# Reading substitutions on a nanobody against DNA-binding protein 7D

Target, DNA-binding protein 7D from *Sulfolobus acidocaldarius*: MRGSHHHHHHGSVKVKFLLNGEEKEVDTSKIRDVSRQGKNVKFLYNDNGKYGAGNVDEKDAPKELLDMLARAEREKKLN

Starting nanobody, numbered sequentially along the chain shown: EVQLVESGGGVVQPGGSLRLSCVASRIIPRLEFVAWYRQTPGNQRDWLATIYSGGNTDYADSVKGRFTVSRDNAKNTVYLQMNSLRPEDTALYYCRDFLNNYWGQGTLVTVSS

Folding the sequences together gives this model.
């Protein structure tokens, strides 16, 4: 989150998470879906044509990811 | 232990239909992010369709309009309805649980006259 974030143009936000014990980072622009499991936020991303998945504690999730989660939960209620 | 099982493959004539199932074992209490892929000999697995946790879907251009993915959460099952089948749809079909990176064993679809 070191890029500029102002006006109607937005910079990318990164989500840091552990995958197999290794720290990994993904740009929120690549996140395709988000779901809640208990206190964890699960997400699906597409990195240059390759799907992957991540999981972070809700308390550690950046605001952009939580906003995506809220939108996804709203969509579940409509379906 | 087997985590995902595909079924419903078989031999069908061009223009025919098949419905594939992807059933999760109890070790996966709820399927969240599921996709279908297919593979022909000597090639990488090709992505076909994804169903998201909220029920929205995405499709590869090659199957859009012919294939429909759906889910039944009560049965912890995802389906692939395949219509207007063509010989080029002949392949081994896999489902994938992205969160746990599980793949099924595959189910064979042969489209042949």
């Amino acid at each position: 989150m070191r890029g500029s974030h102002h006006h109607h143009h937005h910079g990318s936000v990164k989500v840091k998470f552990l995958l197999n014990g290794e720290e990994k980072e993904v740009d929120t622009s690549k996140i395709r879906d988000v779901s809640r499991q208990g206190k964890n936020v699960k997400f699906l991303y597409n990195d240059n044509g390759k799907y992957g998945a991540g999981n972070v504690d809700e308390k550690d999730a950046p605001k952009e990811l939580l906003d995506m989660l809220a939108r996804a939960e709203r969509e579940k209620k409509l379906n | 232990e087997v985590q995902l099982v595909e079924s419903g493959g078989g031999v069908v004539q061009p223009g025919g239909s098949l419905r594939l199932s992807c059933v999760a074992s109890r070790i996966i209490p709820r399927l969240e992010f599921v996709a279908w892929y297919r593979q022909t000999p000597g090639n990488q697995r090709d992505w076909l369709a994804t169903i998201y946790s909220g029920g929205n879907t995405d499709y590869a251009d090659s199957v859009k309009g012919r294939f429909t993915v759906s889910r039944d959460n009560a049965k912890n099952t995802v389906y692939l309805q395949m219509n207007s089948l063509r010989p080029e749809d002949t392949a081994l079909y896999y489902c994938r649980d992205f969160l746990n990176n599980y793949w099924g064993q595959g189910t064979l679809v042969t489209v042949s006259s």

Every structure and every binding outcome described here is computed; nothing has been measured.

## F33W/G54Y

What happens when Phe33 in CDR1 becomes Trp and Gly54 in CDR2 becomes Tyr? The variant is a better predicted binder than the starting design, and it becomes the working design. Phe33 already lies against a strand surface of the target, formed by Asp33, Val34, Ser35, Lys42, Phe43 and Leu44. Trp33 keeps all of that and adds a hydrogen bond to the target's Asp33, probably because its ring carries a polar group that Phe lacks. Gly54 offers only a backbone hydrogen bond to the target's Asn79; the side chain of Tyr54 instead bonds to the backbone of Arg32 and rests on Asp33. The two substitutions arrive together, so neither can claim the gain alone.

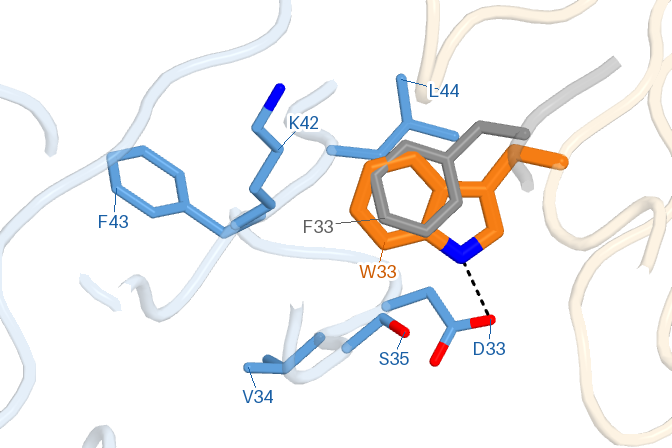
F33W on the binder, with the old side chain in gray, the new one in orange and the target's Asp33, Val34, Ser35, Lys42, Phe43 and Leu44 in blue. Each close-up shows one of several predicted models, with close polar atoms joined by dashes; only those that persist from model to model count as bonds in the text.

## W33F/F98I

Can Trp33 go back to Phe while Phe98 in CDR3 becomes Ile? By the model, this variant is less likely to bind, and the working design stays. Before the change, Trp33 covers the strand surface and bonds to Asp33, while Phe98 sits against the target's Leu44 and Tyr51. The model does not place the variant reliably, so its new contacts cannot be read. One likely factor is the loss of aromatic surface, since both new side chains are smaller than the ones they replace.

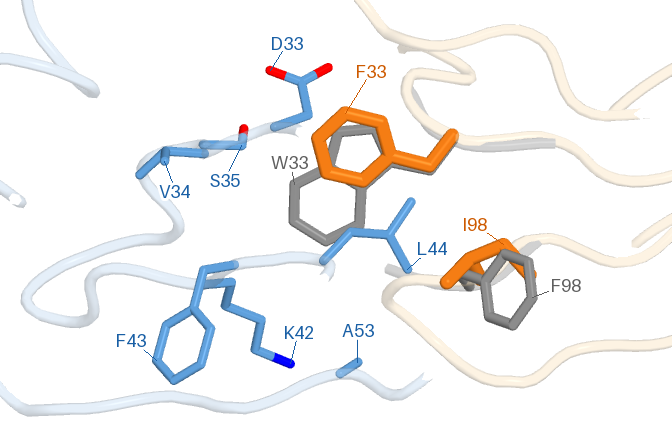
W33F/F98I laid onto the earlier design's pose, near the target's Asp33, Val34, Ser35, Lys42, Phe43, Leu44 and Ala53.

## W33V/S53Q

How does the binder fare with Val at position 33 in CDR1 and Gln at position 53 in CDR2? It ranks far lower than the working design, which is kept. Trp33 gives up its place to a small aliphatic side chain that probably covers much less of the strand surface. Ser53 had bonded to the target's Asp33 through both its backbone and its side chain. The variant's pose is too uncertain to show whether Gln53 keeps either bond, and the pair cannot be split into separate effects.

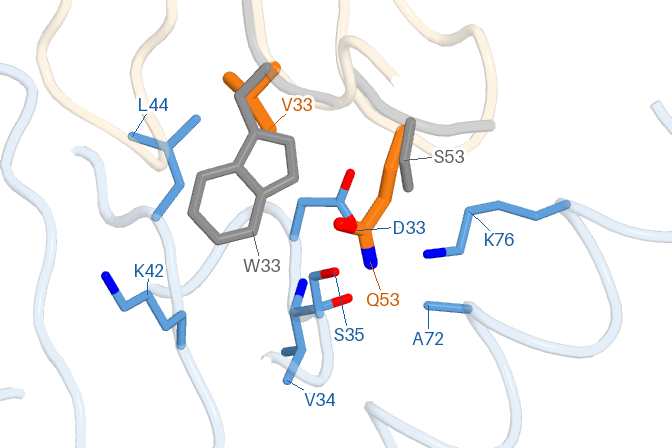
W33V/S53Q laid onto the earlier design's pose, near the target's Asp33, Val34, Ser35, Lys42, Leu44, Ala72 and Lys76.

## W33Y/L99N

Would Tyr serve at position 33, combined with Asn in place of Leu99 in CDR3? The variant is predicted to bind much more weakly, so the working design is unchanged. Tyr is aromatic and can form hydrogen bonds, but its ring is smaller than Trp's and may fill the site less well. Leu99 had lain along the target's Lys42 and bonded to it through its backbone. No trustworthy pose shows what Asn99 does there, and the drop belongs to the pair.

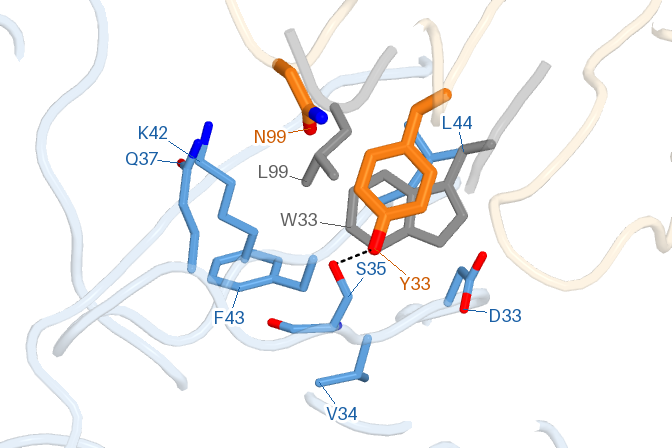
W33Y/L99N near the target's Asp33, Val34, Ser35, Gln37, Lys42, Phe43 and Leu44.

## D58E

What does one extra carbon do when Asp58 in CDR2 becomes Glu? This variant is expected to be a far stronger binder, and it becomes the working design. The acid at position 58 forms a salt bridge with the target's Arg32 and a hydrogen bond to its Tyr51, both before and after the change. Nearby, the binder's Thr50 gains a hydrogen bond to Tyr51, while its Tyr52 loses one to Arg32. Glu keeps the negative charge that suits Arg32, and its longer reach may help, but these contacts do not account for so large a gain.

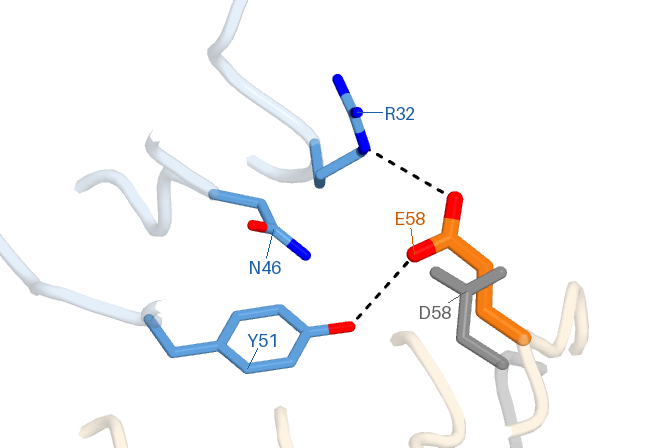
D58E near the target's Arg32, Asn46 and Tyr51.

## T50E/S53N

Can CDR2 take Glu at position 50 and Asn at position 53? The variant ranks far below the working design, which carries on. Thr50 had touched the target's Tyr51 and bonded to it. Ser53 had held Asp33 with two hydrogen bonds and rested on Lys76. The model gives no dependable position for either replacement. Glu50 may be a poor fit because it brings a charge to a spot that packs against a tyrosine ring, though the share owed to Asn53 is unknown.

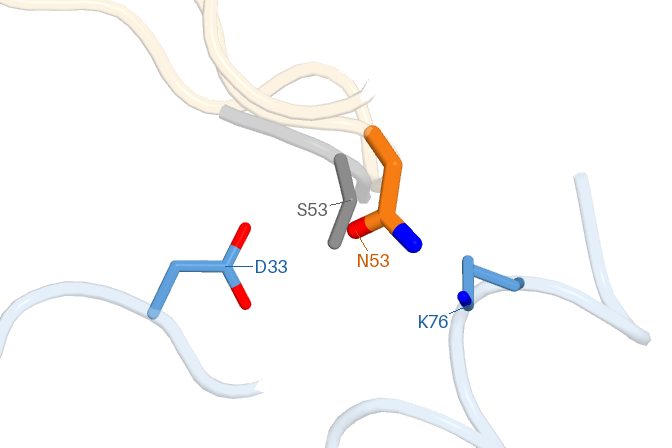
S53N laid onto the earlier design's pose, near the target's Asp33 and Lys76.

## Y54G/N100S

Is Tyr54 needed once the rest of the interface is in place, and does it matter if Asn100 in CDR3 becomes Ser? The model considers this variant a poorer binder, and the working design stays. Tyr54 had bonded to the backbone of the target's Arg32, rested on Asp33 and Glu75, and made a backbone hydrogen bond to Asn79. Gly54 keeps only slight contact with Asp33 and Lys76, as might be expected of a residue with no side chain. Asn100 had only grazed Gln37, and Ser100 makes no lasting contact. A new hydrogen bond from the binder's Glu32 to Ser35 does not make up the difference.

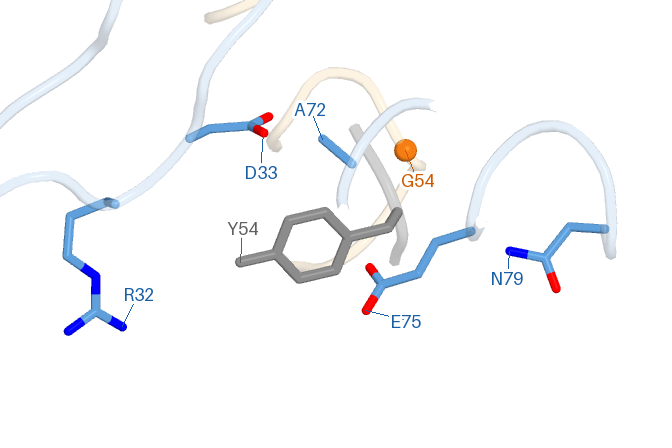
Y54G near the target's Arg32, Asp33, Ala72, Glu75 and Asn79.

## W33G/Y54D

What if position 33 becomes Gly and position 54 becomes Asp? The variant is much less likely to bind, by the model, and the working design is retained. Both substitutions remove an aromatic side chain: Trp33, which spans the strand surface from Asp33 to Leu44, and Tyr54, which reaches Arg32, Asp33, Glu75 and Asn79. That shared loss is the likeliest reason for the fall. The replacements have no reliably predicted pose, so their own contacts remain unknown.

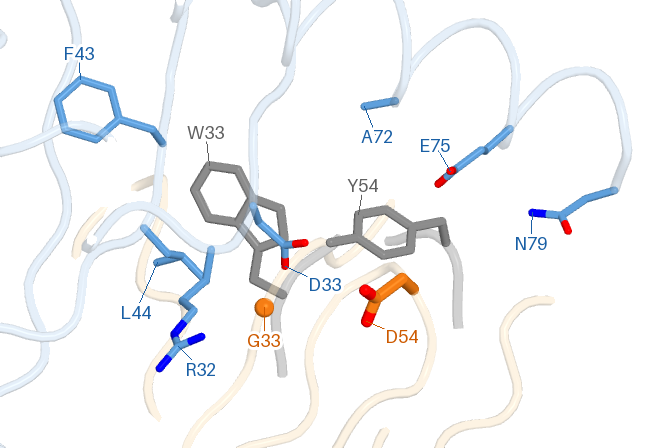
W33G/Y54D near the target's Arg32, Asp33, Phe43, Leu44, Ala72, Glu75 and Asn79.

## E32Q/S53Y

Do Gln at position 32 in CDR1 and Tyr at position 53 in CDR2 suit the target? Together they make a far poorer predicted binder, and the working design holds its place. Glu32 had formed a salt bridge with the target's Lys76; the uncharged Gln32 manages only a hydrogen bond. Ser53 had bonded twice to Asp33, and Tyr53 loses both bonds, just brushing Lys76. The binder's Thr50 and Tyr52 also lose contacts with Tyr51. Losing the hold on Asp33 probably matters, but the two substitutions are not tested apart.

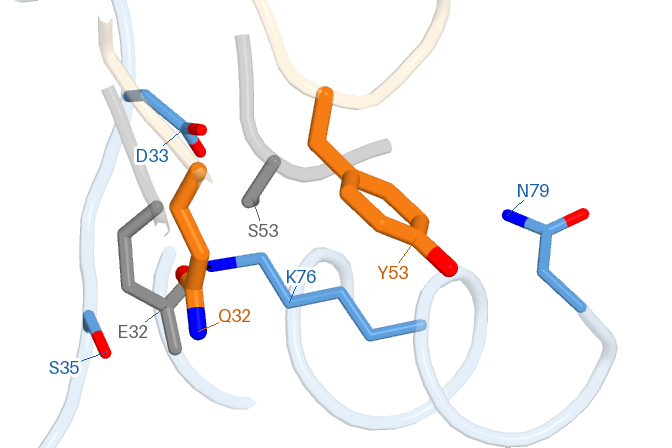
S53Y/E32Q near the target's Asp33, Ser35, Lys76 and Asn79.

## W33Y/F98I

Does Tyr at position 33 work better when its partner is Ile at position 98? This variant, too, is predicted to bind far more weakly than the working design, which is not replaced. Trp33's broad contact and its bond to Asp33 are at stake, along with Phe98's packing against the target's Leu44 and Tyr51. The model is unsure where the new side chains lie. As with W33F/F98I, less aromatic surface is a plausible cause.

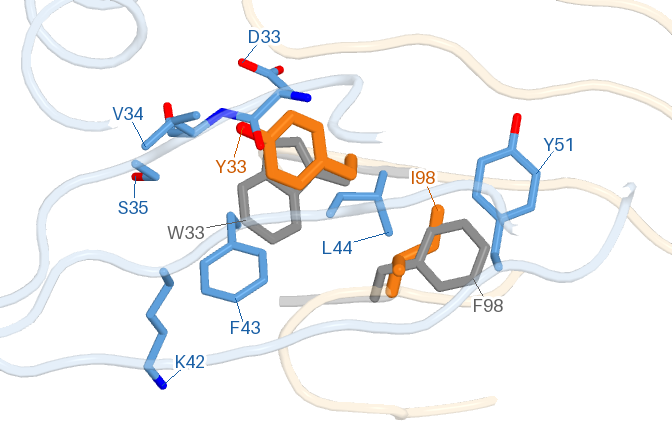
W33Y/F98I laid onto the earlier design's pose, near the target's Asp33, Val34, Ser35, Lys42, Phe43, Leu44 and Tyr51.

## F98V

What does Phe98 contribute when it alone changes, to Val? The variant ranks far lower, and the working design remains. With no second substitution, the fall belongs to this position. Phe98 lies against the target's Leu44 and Tyr51, a greasy and aromatic pair. Val is hydrophobic as well, but it is smaller and has no ring, so it probably covers them less fully. The variant's own pose is too uncertain to confirm this.

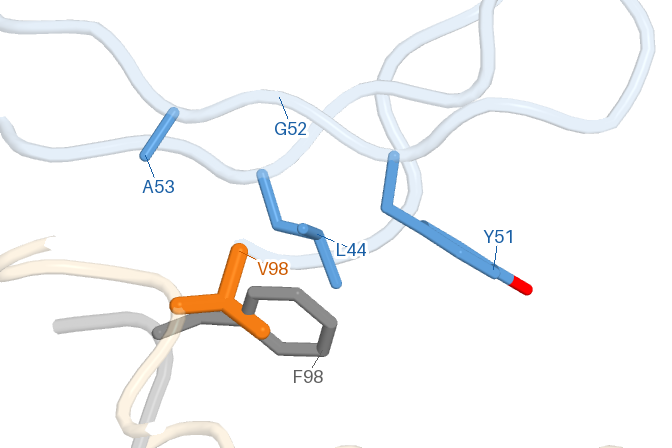
F98V near the target's Leu44, Tyr51, Gly52 and Ala53.

## E32Y/L99D

Could Tyr at position 32 and Asp at position 99 make better use of the target's lysines? The model expects weaker binding, so the working design goes forward unchanged. Tyr32 rests on Ser35 and Lys42 but gives up Glu32's salt bridge with Lys76. Asp99 gains a salt bridge with Lys42, where Leu99 had packed. Elsewhere, the binder's Trp33 loses contact with Ser35, and its Tyr52 loses both its bond to Tyr51 and its packing there. The new charge pairing apparently does not repay these losses.

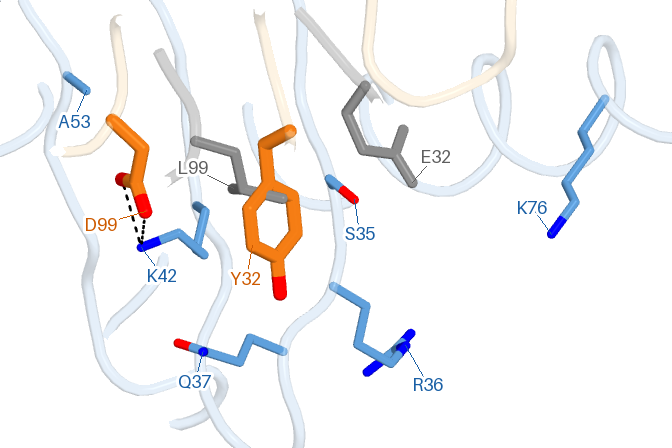
E32Y/L99D near the target's Ser35, Arg36, Gln37, Lys42, Ala53 and Lys76.

## R30Q/W33V

Arg30 in CDR1 sits near the target's Lys76, positive beside positive. What if it becomes Gln, while Trp33 becomes Val? The variant is a far poorer predicted binder, and the working design stays. Removing a repulsion might be expected to help, but any such benefit is not enough here. Val33 is again much smaller than Trp, which probably leaves the strand surface less covered. The pose is not predicted with confidence, and the effect of R30Q alone stays hidden.

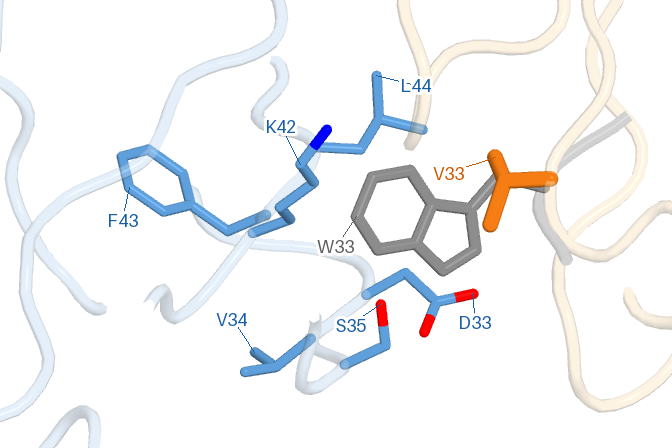
W33V near the target's Asp33, Val34, Ser35, Lys42, Phe43 and Leu44.

## T50I/N56D

How do two CDR2 substitutions, Ile for Thr50 and Asp for Asn56, affect the binder? The variant ranks higher and becomes the working design. Thr50 had bonded to the target's Tyr51 and packed on it. Ile50 gives up the bond but packs on both Leu44 and Tyr51, a hydrophobic match that may favor it. Position 56 makes no lasting contact before or after. The picture is mixed: Glu32 gains a bond to Ser35 and Phe98 reaches Gly52, yet Glu58 loses its contacts with Arg32 and Tyr51. The credit cannot be divided between the two substitutions.

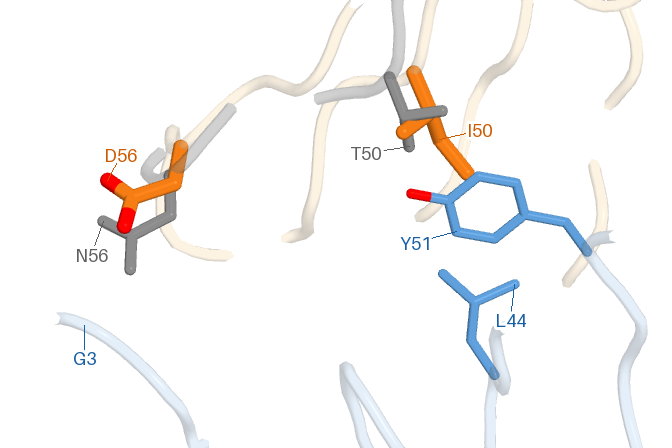
T50I/N56D near the target's Gly3, Leu44 and Tyr51.

## I50T/F98W

Does it matter if Ile50 returns to Thr while Phe98 grows to Trp? By the model, the variant is about as likely to bind as the working design, which is kept. Thr50 regains its bond to the target's Tyr51 but no longer touches Leu44. Trp98 keeps Phe98's contacts with Leu44, Tyr51 and Gly52 and extends to Ala53, as a larger ring might. Glu58 recovers its salt bridge with Arg32, while Arg30 again sits near Lys76. The two substitutions may offset each other, or each may matter little.

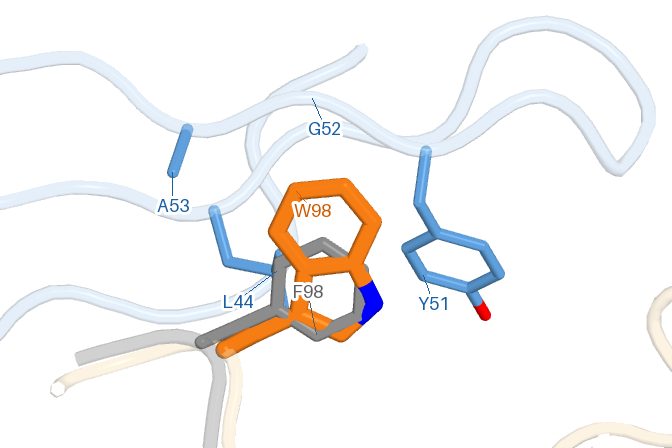
F98W near the target's Leu44, Tyr51, Gly52 and Ala53.

## W33F/Y54G

What if positions 33 and 54 both return to their starting residues, Phe and Gly? The variant is expected to be a much weaker binder, and the working design stands. Phe33 packs on the same six target residues as Trp33 but loses the hydrogen bond to Asp33, since its ring has no polar group. Gly54 keeps the backbone bond to Asn79 but loses the side-chain bond to Arg32's backbone and the contact with Asp33. Glu58 regains a bond to Tyr51, which does not rescue the pair.

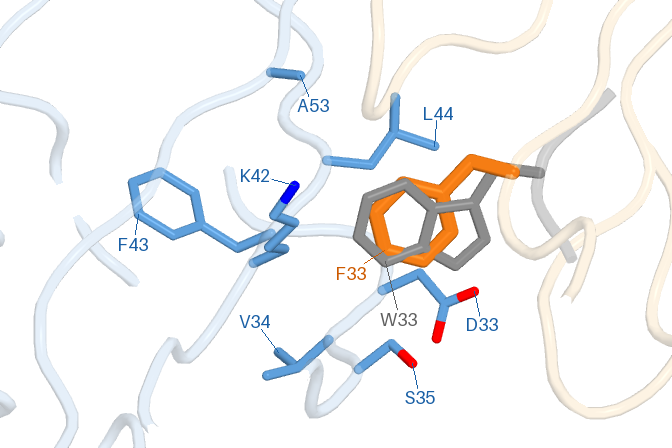
W33F near the target's Asp33, Val34, Ser35, Lys42, Phe43, Leu44 and Ala53.

## The final design

The overall best is the working design that carries F33W, G54Y, D58E, T50I and N56D. It is a far better predicted binder than the starting nanobody, and its interface is modelled with confidence.

Final nanobody: EVQLVESGGGVVQPGGSLRLSCVASRIIPRLEWVAWYRQTPGNQRDWLAIIYSYGDTEYADSVKGRFTVSRDNAKNTVYLQMNSLRPEDTALYYCRDFLNNYWGQGTLVTVSS

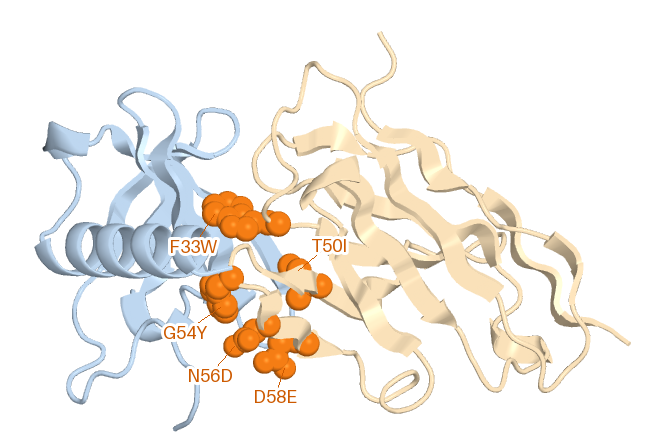
The whole final complex, with the target in pale blue, the binder in pale orange and the side chains that differ from the start as orange spheres.

## What this target wants from a binder

The predictions favor a broad aromatic side chain at position 33, set against the target's strand residues from Asp33 to Leu44. Trp is preferred: Phe, Tyr, Val and Gly all rank lower there, though always alongside a second substitution. Position 98 also calls for a large aromatic ring over Leu44 and Tyr51. Val alone costs a great deal, Ile fares poorly in pairs, and Trp seems tolerated.

Around these two, polar contacts matter. At position 53, a small Ser that bonds to Asp33 looks best, since Gln, Asn and Tyr all appear in much weaker variants. Tyr54 adds contacts that Gly and Asp do not replace in the pairs tried. An acid at position 32 suits Lys76, and Leu99 suits Lys42, though the evidence for both comes from paired changes.

At position 58, Glu is clearly favored over Asp, for reasons the contacts leave open. Position 50 accepts Ile or Thr, while Glu appears only in a much weaker pair. The predictions advise against shrinking the aromatic residues, disturbing Ser53, or assuming that a new salt bridge will pay for lost packing.